The target was NAD(P)H-quinone oxidoreductase subunit I, a chloroplast protein that carries iron-sulfur clusters. The binder was an antibody Fv, with a heavy-chain domain (VH) and a light-chain domain (VL). Every structure and every effect on binding described here was computed, not measured in an experiment. Residues are numbered sequentially along each chain as shown.

Target: MRGVNELAEVRVFGEKCKSCGLCVAVCPRQVLAIGDKANSRGYYTVVAADQENCAGCALCGLMCPDIALEVYKES
Starting design: VH: QVQLVQSGAEVAKPGTSVKLSCKASGYTFDFSAIQWVKQRPGQGLEWIGTIAPLFGVAGYAQKFQGKATLTADKSSKTVYMHLSSLASEDSAVYYCARYDLRPNPKPEYWGQGTSVTVSS VL: DIVMTQSHLSMSTSLGDPVSITCKASQDIIKFVAWYQQKPGQSPRRLIYSASRRDIGVPDRFTGSGAGTDFTFTISSVQAEDLAVYYCQQHDSLPVTFGGGTKLEIK

Predicted structure:
């Protein structure tokens, strides 16, 4: 499979998310977006809009000030 | 209509600093990001960093860590880039550009650029 | 950092003719290339991303193709307003990086 090395997944813990958007902005492959559903605190949460493009680099989780994302890479 | 208006040209001495601005109109800061790009004559384009202005949180290319600092003022819909310890290699045109963080893609909107000249 | 190489610094073409601009990545970037247009005295404008996806409002004459390390940007019928420098950009990994540009001259 060309262009697919390993399965990777970003998981969003929506109740921790405060809609800052940095994780969306720094993802060069545009995996993430701010979705339409608000959490219990009224923040629109990030979603994995194109999960199949995730490389597993974990940059989004490292940059999130609210520690609302985890990245899993199966290999 | 989204418009980005950047501050005017700067002439500065080596070792000083400048603060550039990028003001958005037509849309709110919410659900958008502002990236900054450096263009030197004959050197092409370099990504500096991106700010997500809702909380004023920014990420930077490693080359620009310590050189550039991005901040946002939500009430004035303005993003700022502070360039420190200016040197001749910092002479460039600096662009800000906006894109949408929602799933519905929209064209990027670019500011007109700000020229910075560092001269002894 | 991923180096994006545009081997031609300039190209000259005639109105109505097709033109293709190439870009080579220093490593496999799958499909994650964008193409930017910068007309004289103007800011850059993204035309293509993810190799072949046109941004909203970009005319059909602009197309992109390629995968892996070799990418091509094509204007099917060159118009007078296409006088510009064209940059490829990888958006596979941070930092995003740009090619050196190819100036299109229209004769």
């Amino acid at each position: 499979m060309r262009g697919v090395n390993e399965l990777a997944e970003v998981r969003v813990f929506g109740e921790k998310c405060k809609s800052c958007g940095l994780c969306v902005a720094v993802c060069p492959r545009q995996v993430l977006a701010i979705g339409d559903k608000a959490n219990s605190r009224g923040y629109y949460t990030v979603v994995a809009a194109d999960q199949e493009n995730c490389a597993g680099c974990a940059l989004c989780g490292l940059m999130c000030p609210d520690i609302a994302l985890e990245v899993y890479k199966e290999s | 209509q989204v418009q980005l208006v950047q501050s005017g040209a700067e002439v500065a001495k080596p070792g000083t600093s400048v603060k550039l601005s990028c003001k958005a109109s037509g849309y709110t800061f919410d659900f958008s990001a502002i990236q900054w790009v450096k263009q030197r004559p004959g050197q092409g384009l370099e990504w500096i960093g991106t700010i997500a202005p809702l909380f004023g949180v920014a990420g930077y290319a490693q080359k620009f860590q310590g050189k550039a600092t991005l901040t946002a003022d939500k009430s004035s819909k303005t993003v700022y880039m502070h360039l420190s310890s200016l040197a001749s290699e910092d002479s460039a045109v600096y662009y800000c550009a906006r894109y949408d963080l929602r799933p519905n893609p929209k064209p990027e909107y670019w500011g007109q650029g700000t020229s910075v000249t560092v001269s002894s | 950092d991923i180096v994006m190489t545009q081997s031609h610094l300039s190209m000259s073409t005639s109105l109505g003719d097709p033109v293709s601009i190439t870009c080579k990545a220093s490593q496999d970037i799958i499909k994650f290339v964008a193409w930017y247009q910068q007309k004289p005295g103007q800011s850059p404008r993204r035309l293509i991303y993810s190799a072949s996806r046109r941004d909203i409002g970009v005319p059909d004459r602009f197309t992109g193709s390629g995968a892996g390390t070799d990418f091509t940007f094509t204007i099917s019928s060159v118009q007078a307003e296409d006088l510009a420098v064209y940059y490829c950009q990888q958006h596979d990994s941070l930092p995003v990086t740009f090619g050196g540009g190819t100036k299109l001259e229209i004769k």

In the starting model, the two domains shared the work. From VH, CDR-H1 placed Phe31 against target Ile34 and Tyr44. CDR-H2 set Phe55 on target Lys18, Ser19 and Cys20, with Ala52 and Val57 on target Leu22. In CDR-H3, the side chain of Tyr99 hydrogen-bonded to the backbone of target Ala25, Pro103 rested on target Ala33, and Leu101 filled a pocket of target Gly21, Val24, Ala25 and Ile34 while pairing backbone to backbone with Ile34. From VL, Phe32 covered target Arg29 and Asn53, and Leu94 sat among target Val26, Pro28 and Leu59. The His91 side chain bonded to the backbone of target Pro28, and Asp92 formed a salt bridge with target Arg29.

The predicted effect of VL p.Phe32Ile with VL p.Ser93Ile on binding, judged against the working design, was a large reduction, so the starting design stayed in place. Phe32, in CDR-L1, had covered target Arg29 and Asn53, while Ser93, in CDR-L3, only grazed target Pro28. The candidate's modelled pose was too uncertain to show what either isoleucine did. One possible reason is that isoleucine lacks the flat aromatic ring that phenylalanine offered to Arg29.

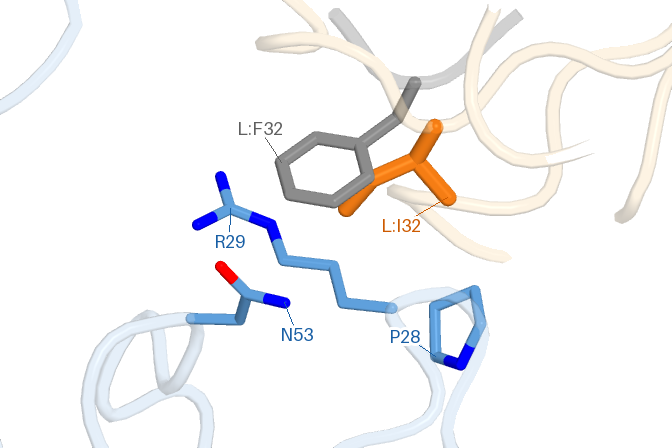
VL p.Phe32Ile laid onto the earlier pose, with the old side chain in gray, the new one in orange and target Pro28, Arg29 and Asn53 in blue. Throughout, dashed lines are the polar contacts of just the one model drawn; the text counts only contacts that most of the models share.

For binding to the target, VH p.Phe55Thr with VH p.Arg102Ala was predicted to be detrimental, and the working design was unchanged. Phe55, in CDR-H2, had lain across target Lys18, Ser19 and Cys20; Arg102, in CDR-H3, had made only slight contact with target Ala33 and Ile34. No reliable new contacts could be read from the model. Threonine is much smaller than phenylalanine, so lost coverage at position 55 may have contributed.

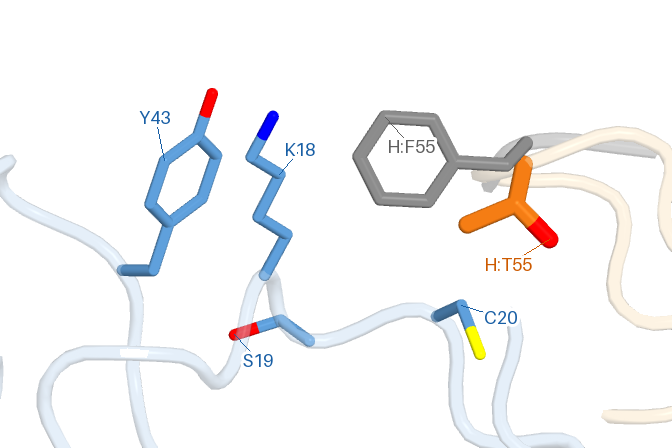
VH p.Phe55Thr laid onto the earlier pose, near target Lys18, Ser19, Cys20 and Tyr43.

Applied to the working design, VH p.Val57Ala with VH p.Pro103Leu was predicted to favor binding, and this candidate became the new working design. In CDR-H2, Ala57 still rested on target Leu22, as Val57 had. In CDR-H3, Pro103 had touched only target Ala33, whereas Leu103 reached Ala33, Gly35 and Val47 and added a backbone-to-backbone hydrogen bond with Ile34. The larger greasy side chain probably suited this mostly nonpolar patch, though the two substitutions were not tested apart.

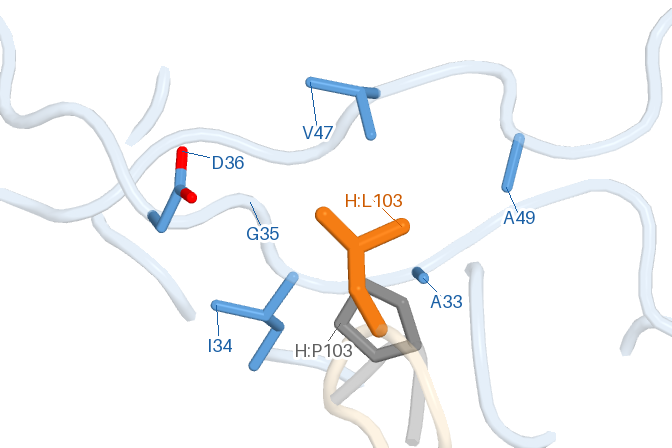
VH p.Pro103Leu beside target Ala33, Ile34, Gly35, Asp36, Val47 and Ala49.

VH p.Tyr99Arg, VL p.Tyr49Phe and VL p.Ser93Thr together on the target: a probable improvement, by prediction, and all three were carried forward. In the preceding working design, VH Tyr99 no longer held a steady contact; Arg99 lightly touched target Val24, Ala25, Cys27 and Gln30. VL position 49, in the framework, grazed target Gln30 before and after, and VL position 93 did the same with target Pro28. These modest contacts do not explain the gain or show which substitution supplied it.

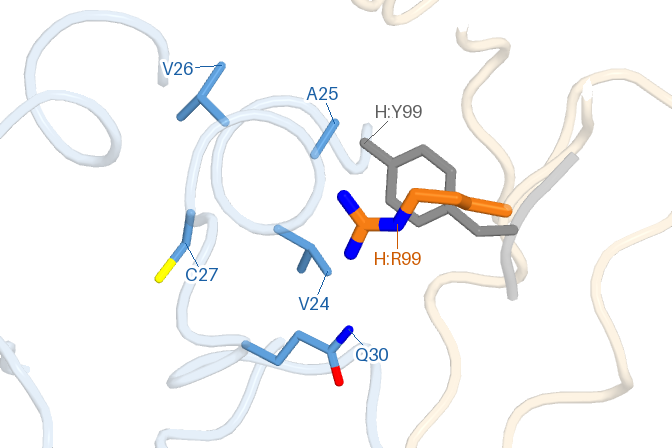
VH p.Tyr99Arg near target Val24, Ala25, Val26, Cys27 and Gln30.

In comparison to the working design, the candidate carrying VH p.Phe31Ser, VL p.Lys31Glu and VL p.His91Asp showed a large predicted loss of affinity for the target, and it was set aside. VH Phe31 had covered target Ile34 and Tyr44, VL Lys31 had brushed target Asn53, and VL His91 had bonded to the backbones of target Pro28 and Arg29. The new pose was too uncertain to trace these contacts. Small, polar serine was probably a poor substitute for phenylalanine beside Ile34, but the share of each substitution is unknown.

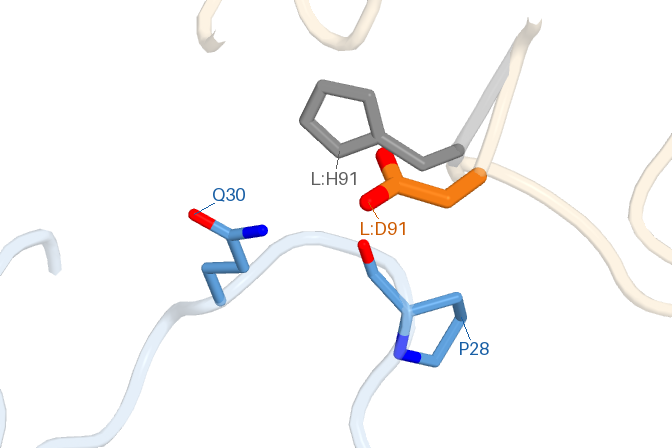
VL p.His91Asp laid onto the earlier pose, near target Pro28 and Gln30.

The predicted effect of VH p.Leu103Phe with VL p.Asp92Tyr on binding, judged against the working design, was a reduction, so neither was kept. Leu103 had rested on target Ala33, Gly35 and Val47 and paired with the Ile34 backbone; Phe103 held no steady contact. Tyr92 lay on target Arg29 and bonded to it through its own backbone, but the salt bridge was gone, as was the backbone pairing between VL His91 and Arg29. New hydrogen bonds from VH Asn104 to target Asp50 and from the VH Lys106 side chain to the backbone of target Leu32 did not offset the predicted loss. Phenylalanine may simply have been too bulky for the place leucine had filled.

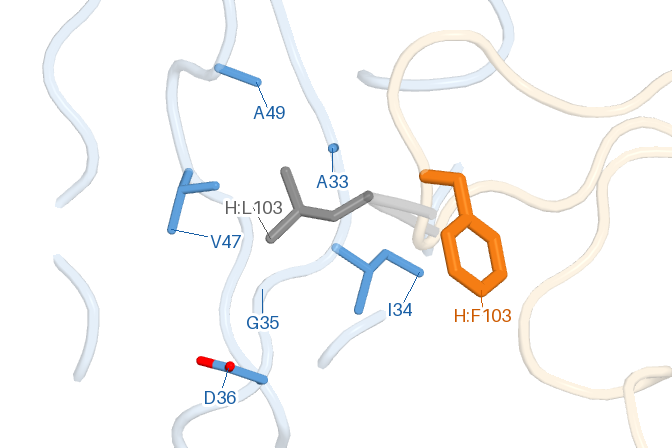
VH p.Leu103Phe beside target Ala33, Ile34, Gly35, Asp36, Val47 and Ala49.

For binding to the target, VH p.Ala57Trp with VH p.Arg102Tyr was predicted to be strongly detrimental, and the working design stood. Trp57 remained on target Leu22, just as Ala57 had. At position 102, the arginine side chain had by now been bonding to the backbone of target Gly35; tyrosine gave that up and rested on target Ile34 instead. VL Arg53 gained a salt bridge with target Asp50, yet the prediction still fell. The lost polar contact may have mattered, but the contacts do not settle how much the tryptophan cost.

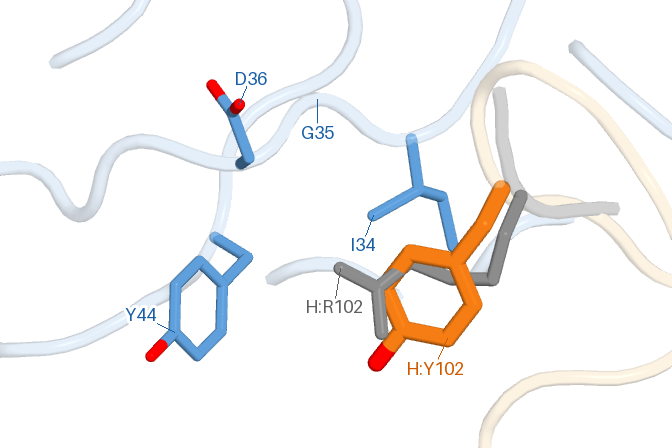
VH p.Arg102Tyr near target Ile34, Gly35, Asp36 and Tyr44.

Applied to the working design, VH p.Leu101Phe with VH p.Arg102Asn was predicted to disfavor binding strongly, and both were dropped. Phe101 kept every listed contact of Leu101: target Gly21, Val24, Ala25 and Ile34, plus the backbone pairing with Ile34. Asn102, however, only skimmed target Ala33 and Ile34, losing arginine's bond to the Gly35 backbone. Nearby, VH Phe31 came off Ile34 and VH Leu103 lost its backbone bond there, while the VH Arg99 side chain gained one to the backbone of target Val24. The larger ring at 101 may have disturbed its neighbors, though asparagine could equally have contributed.

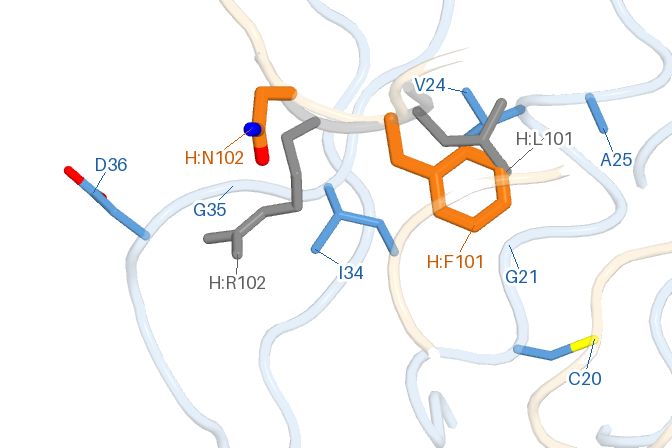
VH p.Leu101Phe and VH p.Arg102Asn near target Cys20, Gly21, Val24, Ala25, Ile34, Gly35 and Asp36.

VH p.Ala57Trp with VL p.Phe32Tyr on the target: a probable impairment, by prediction, leaving the working design as it was. Trp57 again sat on target Leu22. Tyr32 kept phenylalanine's contacts with target Arg29 and Asn53 and even added a hydrogen bond to Asn53. The listed contacts therefore do not explain the decline, a reminder that an extra hydrogen bond need not bring a predicted gain.

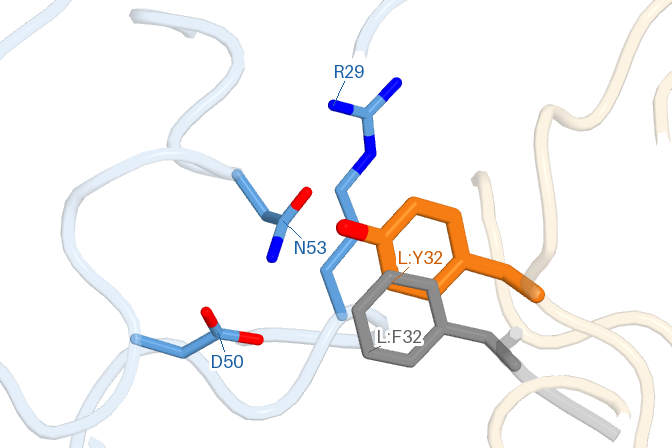
VL p.Phe32Tyr near target Arg29, Asp50 and Asn53.

In comparison to the working design, the candidate carrying VH p.Phe31Val and VL p.Asp92Trp showed essentially no predicted change in affinity for the target, and it was not adopted. Val31 stayed on target Ile34 but let go of Tyr44. Trp92 exchanged aspartate's salt bridge for broad contact with target Arg29 and Ala55, plus a hydrogen bond from its backbone to Arg29. VL Lys31 bonded to target Asn53 and VL Phe32 reached target Val4, while VL His91 lost its backbone pairing with Arg29. Gains and losses may have balanced, since a large aromatic can also cover an arginine.

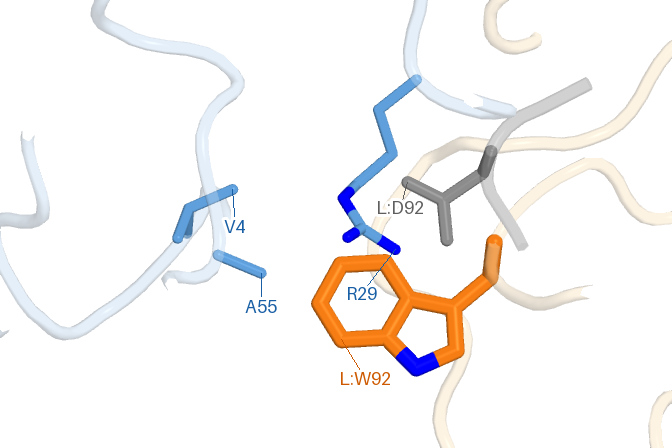
VL p.Asp92Trp near target Val4, Arg29 and Ala55.

The predicted effect of VL p.Phe32Ser with VL p.Asp92Asn on binding, judged against the working design, was a large reduction, and neither was retained. Ser32 merely brushed target Arg29 and Asn53, where phenylalanine had covered them. Asn92 kept a hydrogen bond to Arg29 but, being uncharged, could not keep the salt bridge. A new bond from the VH Arg99 side chain to the backbone of target Val24 did not compensate. Weaker contact on both sides of Arg29 probably contributed.

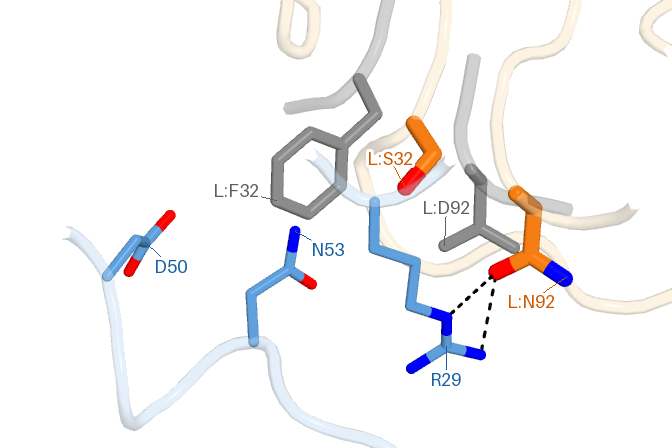
VL p.Phe32Ser and VL p.Asp92Asn near target Arg29, Asp50 and Asn53.

For binding to the target, VH p.Pro53Val with VH p.Ala58Pro was predicted to be strongly beneficial, and the pair entered the working design. Both positions lie in CDR-H2. Position 53 had no steady target contact before or after, and Pro58 made only slight contact with target Leu22 and Met63. The VH Arg99 side chain now bonded to the backbone of target Val24. These small changes do not account for so large an effect, and the two substitutions were not separated.

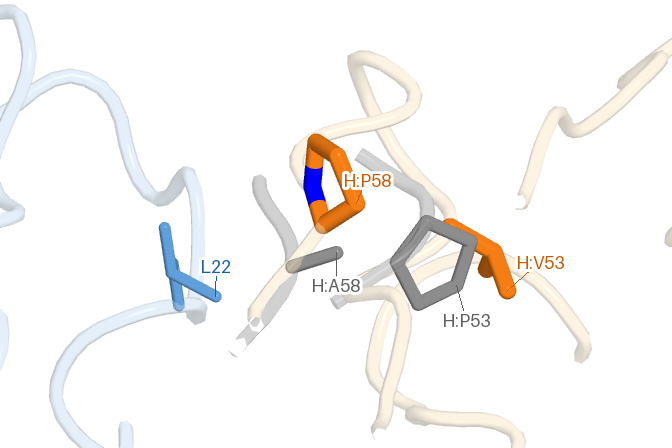
VH p.Pro53Val and VH p.Ala58Pro near target Leu22, with the old binder laid onto the new pose.

Applied to the working design, VH p.Phe31Met with VH p.Phe55Asp was predicted to disfavor binding strongly, and the candidate was rejected. Met31 still covered target Ile34 and Tyr44. Phe55 had rested on target Lys18 and Cys20, but Asp55 held no steady contact. Aspartate could in principle have attracted Lys18, yet no salt bridge appeared; the loss of greasy bulk is the likelier explanation.

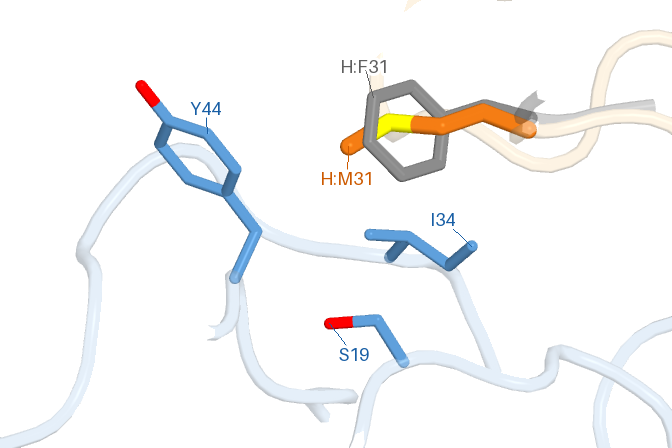
VH p.Phe31Met near target Ser19, Ile34 and Tyr44.

VH p.Thr50Asp with VL p.Leu94Ala on the target: a probable and large impairment, by prediction, so the working design held. Thr50, in CDR-H2, had rested on target Ala25, which Asp50 only grazed. Leu94, in CDR-L3, had filled the space between target Val26, Pro28 and Leu59; alanine lightly touched the last two. VH Ala52 also came away from target Gly21. A charge beside nonpolar Ala25 and a shortened side chain at 94 both plausibly hurt.

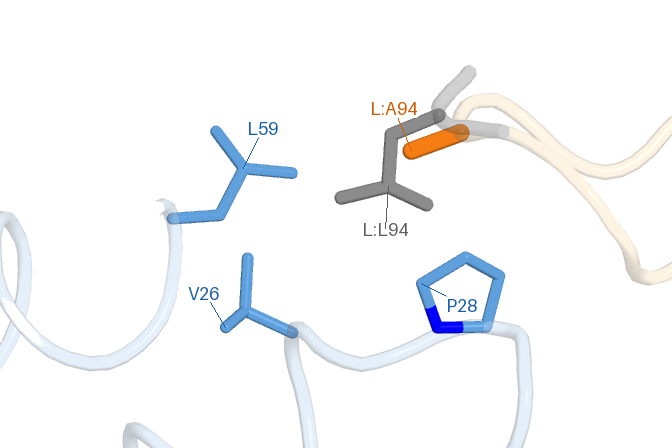
VL p.Leu94Ala near target Val26, Pro28 and Leu59.

In comparison to the working design, the candidate carrying VH p.Phe55Leu, VH p.Gly59Arg and VH p.Leu101Gly showed a large predicted loss of affinity for the target, and none was kept. Leu55 moved from target Lys18 and Cys20 to Cys20 and Pro65, and Arg59 lay on target Leu59. Gly101 preserved the backbone pairing with target Ile34 but lost all side-chain contact with the pocket. VH Ala52 and Leu54 also left target Gly21 and Ser19. The emptied pocket was probably one cause, alongside whatever the other two contributed.

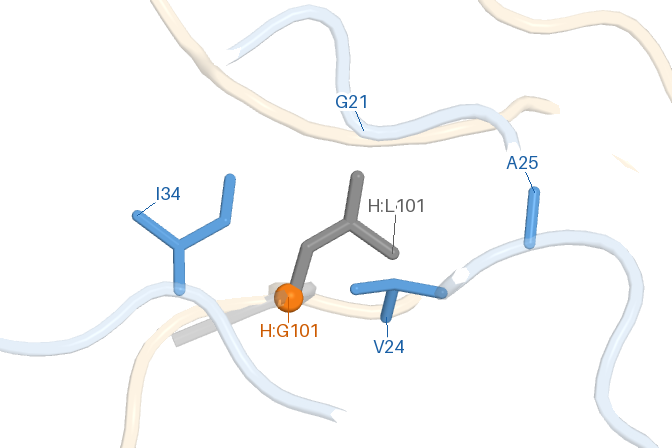
VH p.Leu101Gly near target Gly21, Val24, Ala25 and Ile34.

The predicted effect of VH p.Leu101Tyr with VH p.Arg102Met on binding, judged against the working design, was a large reduction, and the design stayed as it was. Leu101 had filled its usual pocket, and Arg102 had only lightly touched target Ala33 and Ile34. The new pose was too uncertain to read. Tyrosine is larger and more polar than leucine, which may have suited the pocket poorly.

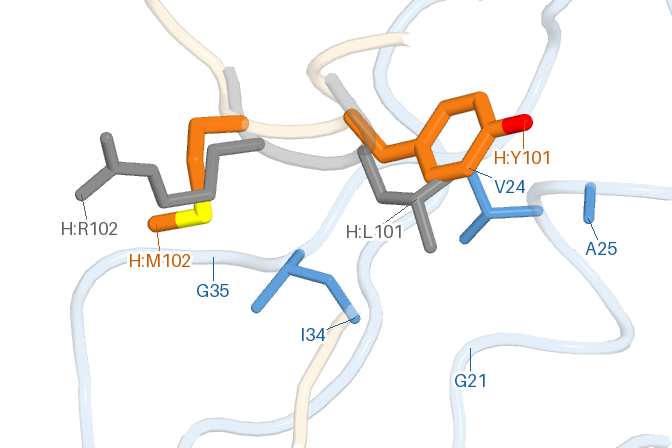
VH p.Leu101Tyr and VH p.Arg102Met near target Gly21, Val24, Ala25, Ile34 and Gly35.

The overall best was therefore the candidate that introduced VH p.Pro53Val and VH p.Ala58Pro on top of the earlier gains. Its predicted binding was far better than that of the starting design.

Final design: VH: QVQLVQSGAEVAKPGTSVKLSCKASGYTFDFSAIQWVKQRPGQGLEWIGTIAVLFGAPGYAQKFQGKATLTADKSSKTVYMHLSSLASEDSAVYYCARRDLRLNPKPEYWGQGTSVTVSS VL: DIVMTQSHLSMSTSLGDPVSITCKASQDIIKFVAWYQQKPGQSPRRLIFSASRRDIGVPDRFTGSGAGTDFTFTISSVQAEDLAVYYCQQHDTLPVTFGGGTKLEIK

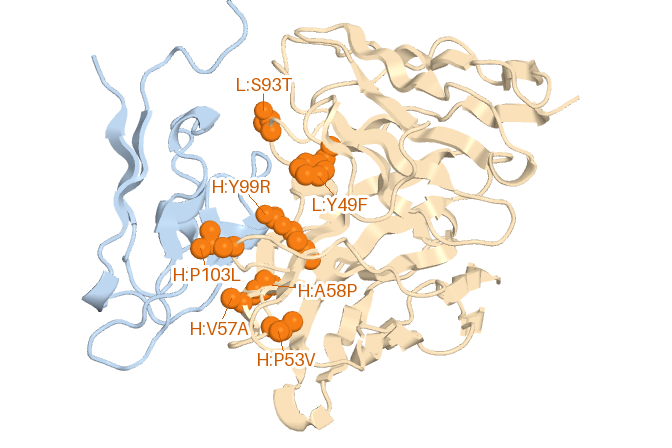
The whole final complex, with the target in pale blue, the binder in pale orange and the side chains that differ from the start as orange spheres.

Every candidate combined substitutions, so these lessons are what the predictions favored, not proven rules. The core of the interface was VH Leu101: phenylalanine, glycine and tyrosine there all appeared in strongly losing candidates, which favors a medium-sized greasy side chain in the pocket of target Gly21, Val24, Ala25 and Ile34. Leucine also looked best at VH 103, against Ala33, Gly35 and Val47. At VH 55, phenylalanine was favored over threonine, aspartate or leucine, and at VH 31 a greasy residue looked safer than serine. VH 102 was best left as arginine.

On the VL side, the predictions favored phenylalanine at 32, histidine at 91 and leucine at 94. Aspartate at 92 suited target Arg29, although tryptophan came out neutral in company with another change, so the salt bridge may not be indispensable. VH 57 favored small alanine over tryptophan, while arginine at VH 99 and the valine and proline at VH 53 and 58 accompanied gains that the contacts only partly explain. The things to avoid were emptying the greasy pockets, overfilling them, and placing a charge where the target offers only nonpolar surface.